The target is the chemotaxis protein CheB from Hyphomicrobiales, possibly a single domain of it. The site combines a helix bearing a glutamate, a set of largely hydrophobic strand residues, and neighboring loops that offer hydrogen-bonding partners.

Target sequence: MSGFAIVVIGASLGGVHALQELAAGLNPRTPAAFFVVQHIGRHPSVLPAILNRCCALPVMHACNGQTFRAGHIYVAPPDHHLLLKQHEICLSRGPRENFARPAIDPLFRSAACGYGPKVIGVLLTGRLSDGAAGLHEIRERGGLAIVQHPVEARR

The binder is a 126-residue nanobody, numbered sequentially along its chain rather than by an antibody scheme.

Starting sequence: QVQLQESGGGLVQAGGSLTLSCAVSGLTDFVSAVGWFRQAPGKEREFVAAILQNSGSTYYTDSVKGRFTISRDNAKNTVFLQMNSLKPEDTAVYYCAAGLLPILSTLGSGGAYNYWGQGTQVTVSS

Folding the sequences together gives this model.
Amino acid sequence: MSGFAIVVIGASLGGVHALQELAAGLNPRTPAAFFVVQHIGRHPSVLPAILNRCCALPVMHACNGQTFRAGHIYVAPPDHHLLLKQHEICLSRGPRENFARPAIDPLFRSAACGYGPKVIGVLLTGRLSDGAAGLHEIRERGGLAIVQHPVEARR
Amino acid sequence: QVQLQESGGGLVQAGGSLTLSCAVSGLTDFVSAVGWFRQAPGKEREFVAAILQNSGSTYYTDSVKGRFTISRDNAKNTVFLQMNSLKPEDTAVYYCAAGLLPILSTLGSGGAYNYWGQGTQVTVSS
């Protein structure tokens, strides 16, 4: 098992500002690897470029088969589910879940299955149904589940 | 796991001062924010103040600005709430809370905080 926490973060397509706030507040010394799913569908994504401007940690689109490391933020690319297997990233074009690909539940579920108590799941933007089942699975396997409702959903 | 222990509550006359302390232990490297909330009898818990552990930036609800100061020690293991010019309406149970990955726009919401202390009573007599 890794010597660091596995942080998995889910956000809606409109959640860029919330992701920026979270990324800007990250402690670069936190012993964790971070994985982000935003509901981007097939649209081109510039999320890593946006986050790199305000974050002390490097942010990149995840690559299939990539070994992940603490202190890095990996973003699901368009039209692929982001999954965690043992110590590697797995990208999948399997069926949409919750009408999305990437979807939040596949990331959260794969993290919970592989890393149990080391997982911290964060669901941003409050009316999403995608991610709820995955957060439950994270909690059931000893991880921590966090739900935050950013103000931007009102504006 | 993160554990929080409040201390420093008590009875004080209006116009007086009191300092609350919050000892933070456990997996403290994961704590991004420490906040203070309060709950008066029959009312909902409300935000008072927060400090970001990384930057030291501070945030306050309007009713305490200029009267309360949140701070931390050098080791970031103890967070303080200095309460000056206390009013009877400040009477409440004060809770310390820790957020692992709070968003700045949600620092005033209890949902952004994952661990809570048991609370310490502050009573301000007129």

All structures and binding effects here are computed, not measured, and may be mistaken.

At the start, the binder's CDR1 sets Phe30 against target Ala5, Thr30, Pro31 and Ile120. CDR3 rests Leu101 and Ile103 on the target and hydrogen bonds to its Glu21 and Gln148. Each round mutates the best design so far, called the reference.

## Round 1: Asn54Ser and Pro102Leu

Asn54Ser and Pro102Leu are modeled together, and they appear to enhance binding. In CDR2, Asn54 grazes the target loop from Leu26 to Pro28, whereas the shorter serine grazes target Gly25. Position 102 stays in marginal contact with target Gln148, but neighboring Ile103 gains packing against target Ala18. Removing the proline may let CDR3 settle differently, though neither mutation is tested alone. The variant becomes the reference.

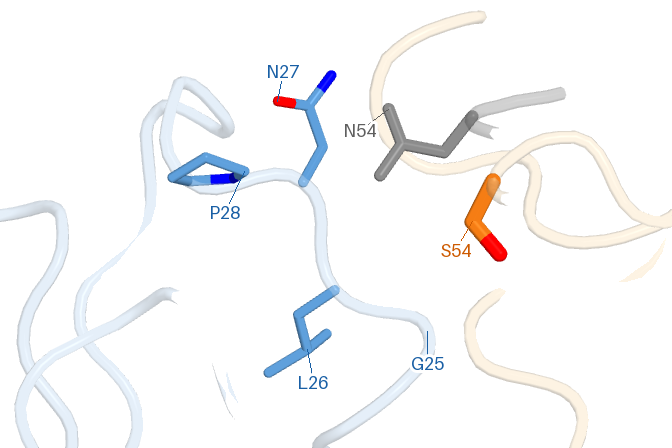
Asn54Ser beside target Gly25, Leu26, Asn27 and Pro28, with the old side chain gray, the new one orange and target residues blue. Only one of the repeated predictions is pictured each time, with dashes for its possible hydrogen bonds; the text follows the consensus of the predictions, so the two can differ.

## Round 2: Leu100Phe and Ser105Trp

The Leu100Phe, Ser105Trp variant is expected to bind far less tightly than the reference. Leu100 normally lies against target Leu144, while Ser105 makes a backbone hydrogen bond to target Glu21 and touches Pro150. The variant cannot be placed reliably and is dropped. One or both aromatic rings may be too bulky for the space under CDR3.

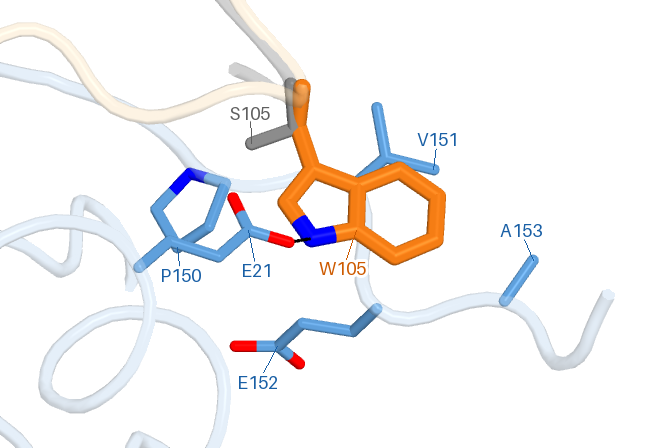
Ser105Trp with target Glu21, Pro150 and Val151.

## Round 3: Leu101Arg and Tyr115His

Leu101Arg with Tyr115His appears to impair predicted binding severely. Leu101 meets target Val122 and makes a backbone hydrogen bond to Gln148, whereas Tyr115 only brushes target Leu144. No dependable pose emerges, and the reference stands. A charge introduced beside a nonpolar strand is a plausible cause.

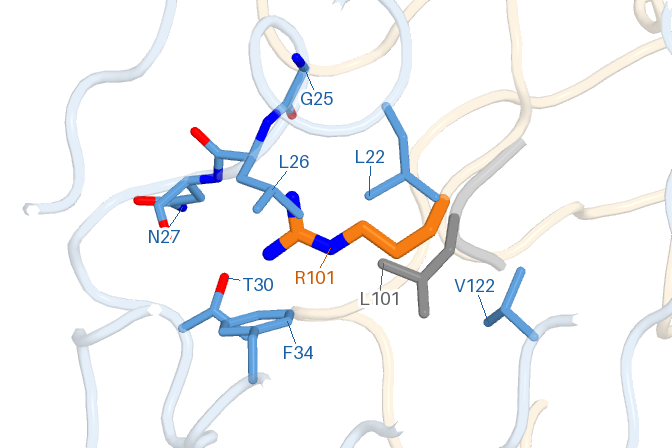
Leu101Arg laid onto the reference pose, near target Leu22, Leu26, Phe34 and Val122.

## Round 4: Leu100Val and Leu102Glu

Modeled here are Leu100Val and Leu102Glu, which appear to weaken binding greatly. In the reference, Leu100 packs against target Leu144 and Leu102 just reaches target Gln148. The variant's placement is uncertain, and it is discarded. Valine shortens the reach toward the strand, and glutamate may have to shed water without finding a partner.

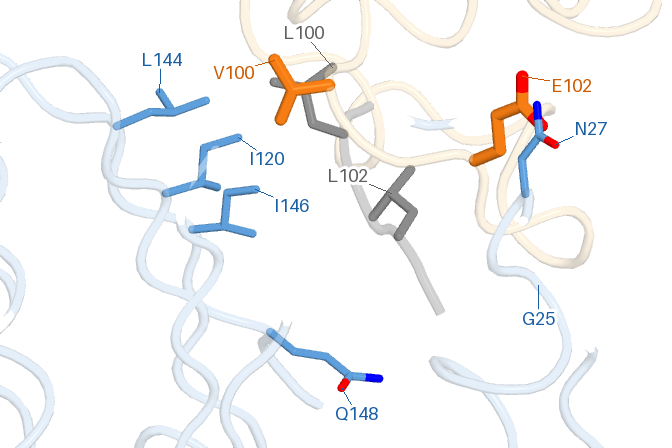
Leu100Val and Leu102Glu with target Ile120, Leu144, Ile146 and Gln148.

## Round 5: Leu102Tyr and Leu104Asn

The Leu102Tyr, Leu104Asn variant is predicted to bind less tightly than the reference. Tyr102 keeps the faint contact with target Gln148 and also skims Glu21, Leu22 and Gly25 on the helix. Asn104 retains the backbone hydrogen bond to target Glu21 and adds packing there. These contacts do not explain the decline, and neither mutation is kept.

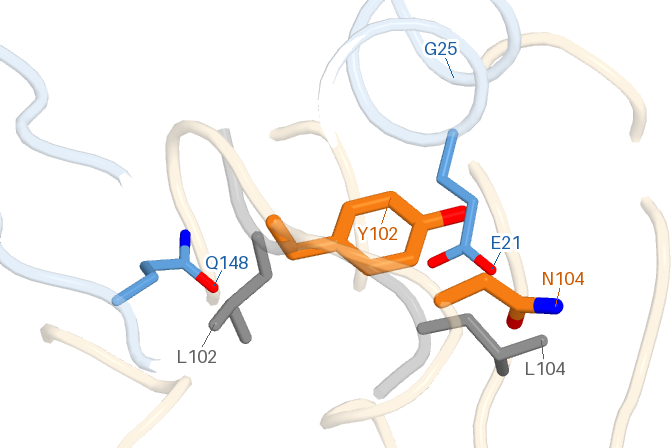
Leu102Tyr and Leu104Asn with target Glu21, Gly25 and Gln148.

## Round 6: Leu102Asp and Ser105Asn

Leu102Asp with Ser105Asn appears to reduce computed binding sharply. The reference has Leu102 near target Gln148 and Ser105 engaging target Glu21 and Pro150, but the variant has no trustworthy pose and is set aside. As in round 4, a carboxylate at position 102 accompanies a large loss, which suggests that negative charge is poorly accommodated there.

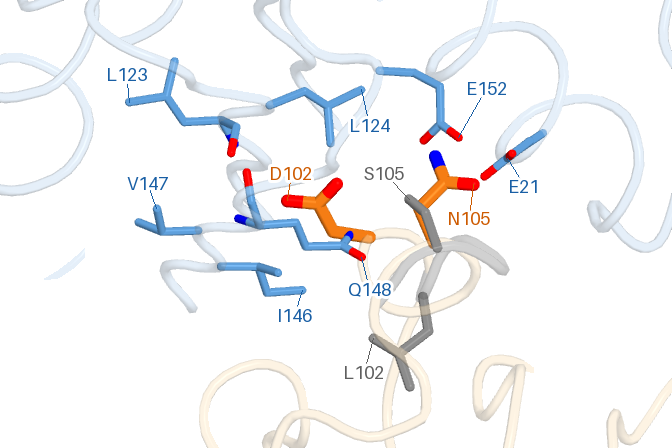
Ser105Asn and Leu102Asp laid onto the reference pose, near target Glu21, Leu124, Ile146 and Gln148.

## Round 7: Phe30Pro and Thr106Val

This round models Phe30Pro and Thr106Val, and the pair appears to impair binding. The binder's Phe30 spans target Ala5, Thr30, Pro31, Ala32 and Ile120, of which proline keeps only Thr30 and Ile120. Valine resembles threonine in shape but lacks its hydroxyl, so position 106 loses its hydrogen bond to target Gln148. Either loss could be responsible, and the reference is retained.

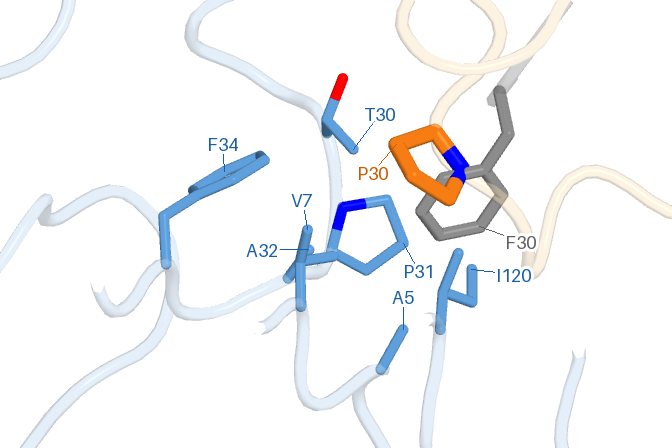
Phe30Pro with target Ala5, Thr30, Pro31, Ala32 and Ile120.

## Round 8: Leu104Thr, Gly111Asp and Asn114Gly

The Leu104Thr, Gly111Asp, Asn114Gly variant is expected to bind about as well as the reference. Thr104 preserves the backbone hydrogen bond to target Glu21, an interaction that needs no particular side chain. Position 111 loses a slight touch on target Val147, and position 114 its packing on target Ile146. Those contacts seem dispensable, but with no gain the reference stays.

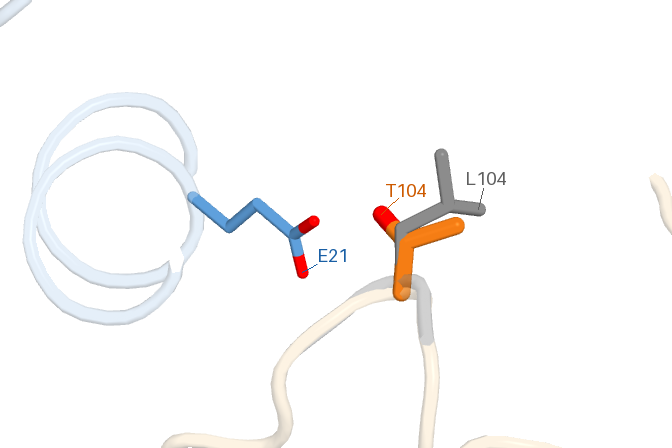
Leu104Thr beside target Glu21.

## Round 9: Asp29Val and Ser54His

Asp29Val with Ser54His appears to leave predicted binding essentially unchanged. Valine rests on target Pro31 as aspartate does, suggesting that the charge at binder position 29 matters little. Where Ser54 grazes target Gly25, histidine skims the whole stretch from Ala24 to Pro28 without engaging it firmly. Neither mutation is carried forward.

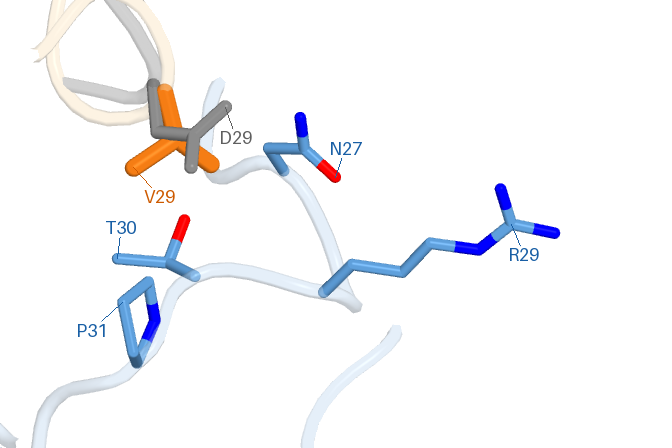
Asp29Val with target Asn27, Arg29, Thr30 and Pro31.

## Round 10: Leu101Ile and Ile103His

When Leu101Ile and Ile103His are modeled, binding appears to suffer greatly. Both original residues make backbone hydrogen bonds to target Gln148. Leu101 also contacts target Val122, and Ile103 lies among target Ala18, Glu21, Leu22 and Pro150. The variant finds no convincing pose and is dropped. Branching nearer the backbone at 101, or a rigid ring at 103, may distort this closely fitted segment.

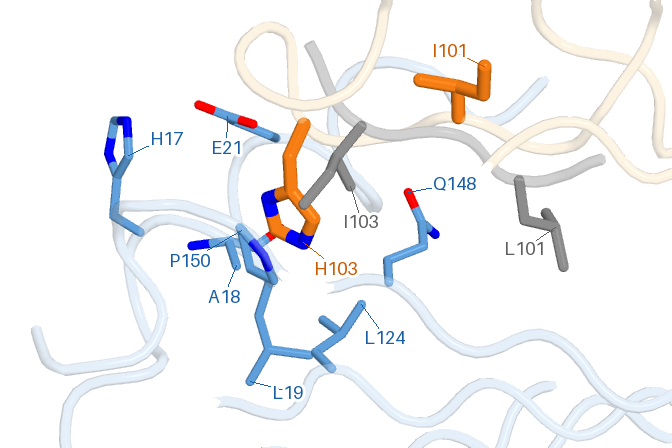
Ile103His and Leu101Ile laid onto the reference pose, near target Ala18, Glu21, Gln148 and Pro150.

## Round 11: Ser32Thr, Ser109Arg and Ala112Ser

The Ser32Thr, Ser109Arg, Ala112Ser variant is predicted to bind more tightly than the reference. None of the original residues touches the target consistently. The long Arg109 side chain now hydrogen bonds to the backbone of target His149, binder Thr32 brushes target Gly25, and Ser112 remains unengaged. The new bond is a plausible contributor, although it is not isolated. All three mutations enter the reference.

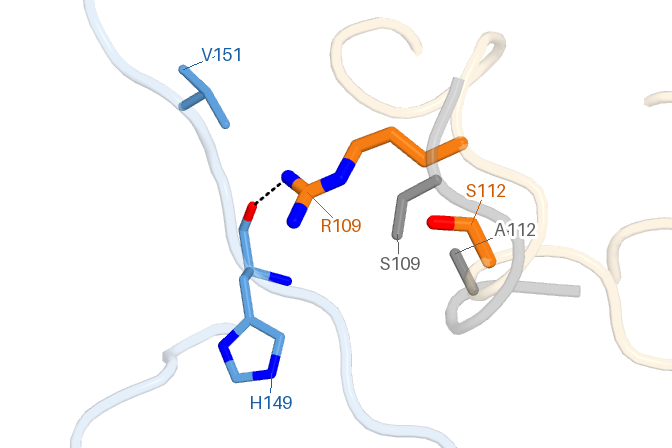
Ser109Arg and Ala112Ser with target His149 and Val151.

## Round 12: Asp29Gly and Phe30Ser

Asp29Gly with Phe30Ser appears to impair modeled binding severely. Gly29 keeps the backbone hydrogen bond to target Thr30 but gives up packing on Pro31. Ser30 only just reaches target Thr30 and Ile120, leaving the patch beneath the former ring largely uncovered. Together with round 7, this points to a need for nonpolar bulk at binder position 30. The reference is unchanged.

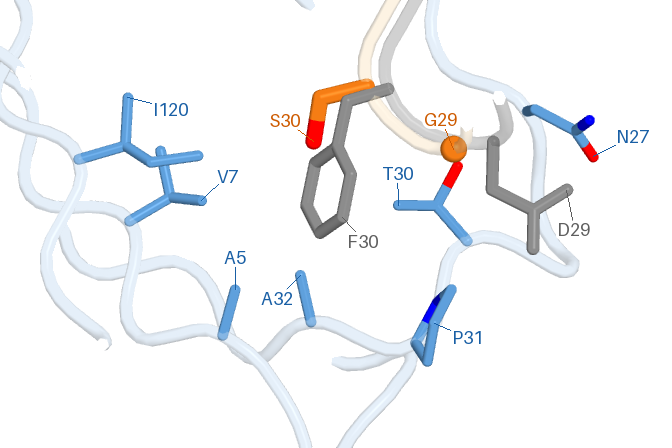
Phe30Ser and Asp29Gly with target Ala5, Thr30, Pro31, Ala32 and Ile120.

## Round 13: Ser54Asn, Leu100Val and Leu102Pro

Modeled next are Ser54Asn, Leu100Val and Leu102Pro, which appear to weaken binding. Some light contacts grow firmer: Asn54 hydrogen bonds to target Asn27, and Val100 packs against target Leu144 and Ile146. Pro102, like leucine, merely grazes target Gln148. Elsewhere, however, the binder loses the hydrogen bonds from Asp29 to target Thr30 and from Thr106 to target Gln148, along with Leu101's packing on target Val122. The local gains seem to cost overall fit, and the variant is rejected.

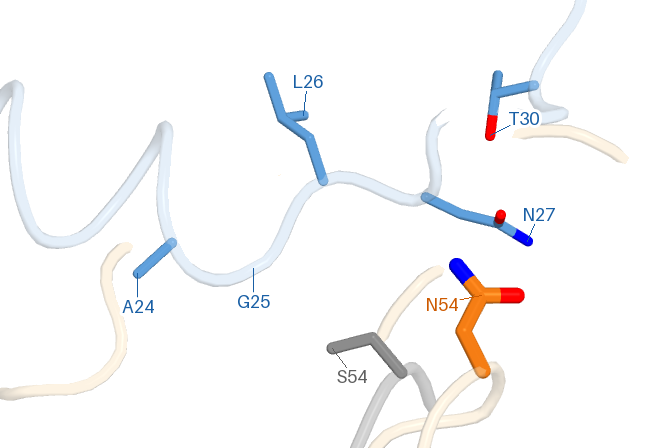
Ser54Asn with target Ala24, Gly25, Leu26 and Asn27.

## Round 14: Ser57Arg and Ser105Asn

The Ser57Arg, Ser105Asn variant is expected to bind more tightly than the reference. Position 57 has no stable target contact before or after. Asn105 keeps the backbone hydrogen bond to target Glu21, trades serine's side-chain bond to that residue for one to target His17, and packs against target Glu21 and Val151.

Other contacts shift too. Binder Leu104 gains a backbone-to-backbone bond with target Glu21, and Ser54 and Leu100 settle against target Asn27 and Ile146, respectively. Leu101 and Ile103 lose their backbone bonds to target Gln148, and Ile103 its packing on target Leu22. The variant becomes the reference, which casts further suspicion on Leu102Asp for the loss in round 6.

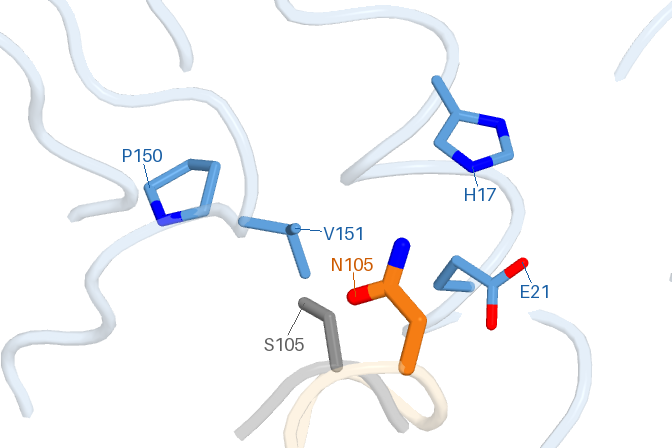
Ser105Asn with target His17, Glu21, Pro150 and Val151.

## Round 15: Leu27Phe and Ile103Gln

Leu27Phe with Ile103Gln appears to improve predicted binding. Gln103 keeps isoleucine's packing on target Ala18 and Glu21, and exchanges that on Leu124, Gln148 and Pro150 for backbone and side-chain hydrogen bonds to Gln148. A flexible chain ending in an amide seems to suit this partly polar spot.

Binder position 27 loses its faint contact with target Leu144, though it could act indirectly. Phe30 now reaches target Val7 and Leu101 regains its backbone bond to target Gln148, while Arg109 loses its bond to target His149. Both mutations are kept.

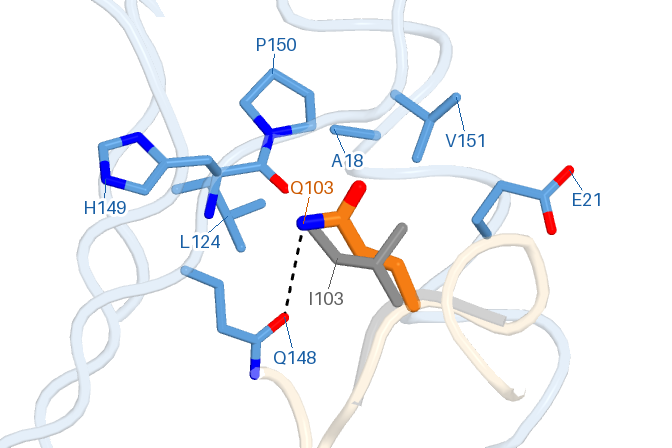
Ile103Gln with target Ala18, Glu21, Leu124, Gln148 and Pro150.

## Round 16: Leu101Tyr and Leu102Phe

Leu101Tyr and Leu102Phe are modeled together, and they appear to impair binding greatly. In the reference, Leu101 makes its backbone bond to target Gln148, while Leu102 lightly touches target Glu21, Leu22 and Gln148. The variant cannot be positioned with confidence, perhaps because adjacent rings crowd the loop. The reference stands.

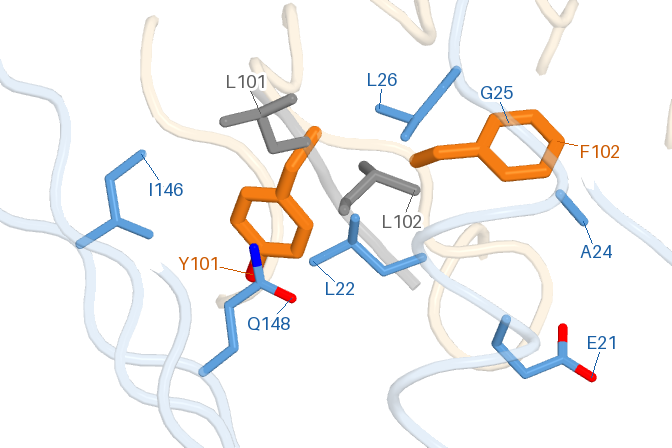
Leu101Tyr and Leu102Phe laid onto the reference pose, near target Glu21, Leu22, Ile146 and Gln148.

## The resulting design

The best design is the round 15 variant, predicted to bind far better than the start and with a confidently modeled interface. It carries Leu27Phe, Ser32Thr, Asn54Ser, Ser57Arg, Pro102Leu, Ile103Gln, Ser105Asn, Ser109Arg and Ala112Ser.

Final sequence: QVQLQESGGGLVQAGGSLTLSCAVSGFTDFVTAVGWFRQAPGKEREFVAAILQSSGRTYYTDSVKGRFTISRDNAKNTVFLQMNSLKPEDTAVYYCAAGLLLQLNTLGRGGSYNYWGQGTQVTVSS

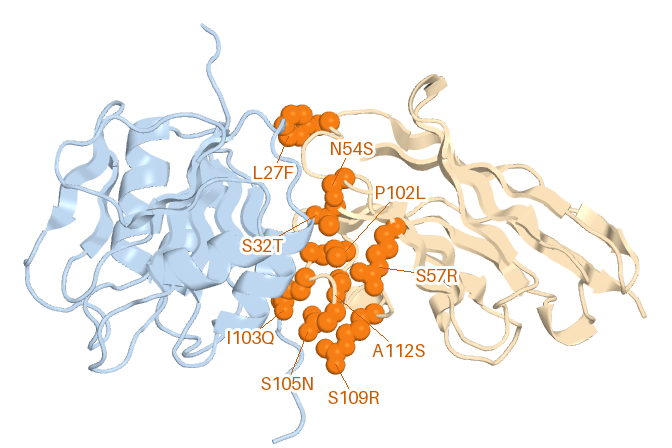
The whole final complex, with the target pale blue, the binder pale orange and side chains that differ from the start as orange spheres.

## What the target favors

The predictions favor a hydrophobic anchor in CDR1 and a closely fitted, hydrogen-bonded CDR3. Because every round combines mutations, preferences at single positions remain inferences. The anchor is Phe30, whose ring covers target Ala5, Val7, Thr30, Ala32 and Ile120. Small polar residues at binder positions 32 and 54 add packing against target Gly25 and Asn27.

In CDR3, leucine is favored at 100 to 102, with Leu100 against target Ile146 and Leu101 making a backbone bond to target Gln148. Neutral amides suit 103 and 105, where glutamine bonds to target Gln148 and asparagine lies against target Glu21 and Val151. Binder positions 29 and 104 hydrogen bond through the backbone and tolerate valine and threonine, respectively.

The predictions argue against shrinking binder Phe30, placing arginine at 101 or an acid at 102, and introducing aromatic rings at 100 to 103 or 105. They also disfavor local gains that unsettle the surrounding fit, so any new contact is best weighed against what the rest of the interface gives up.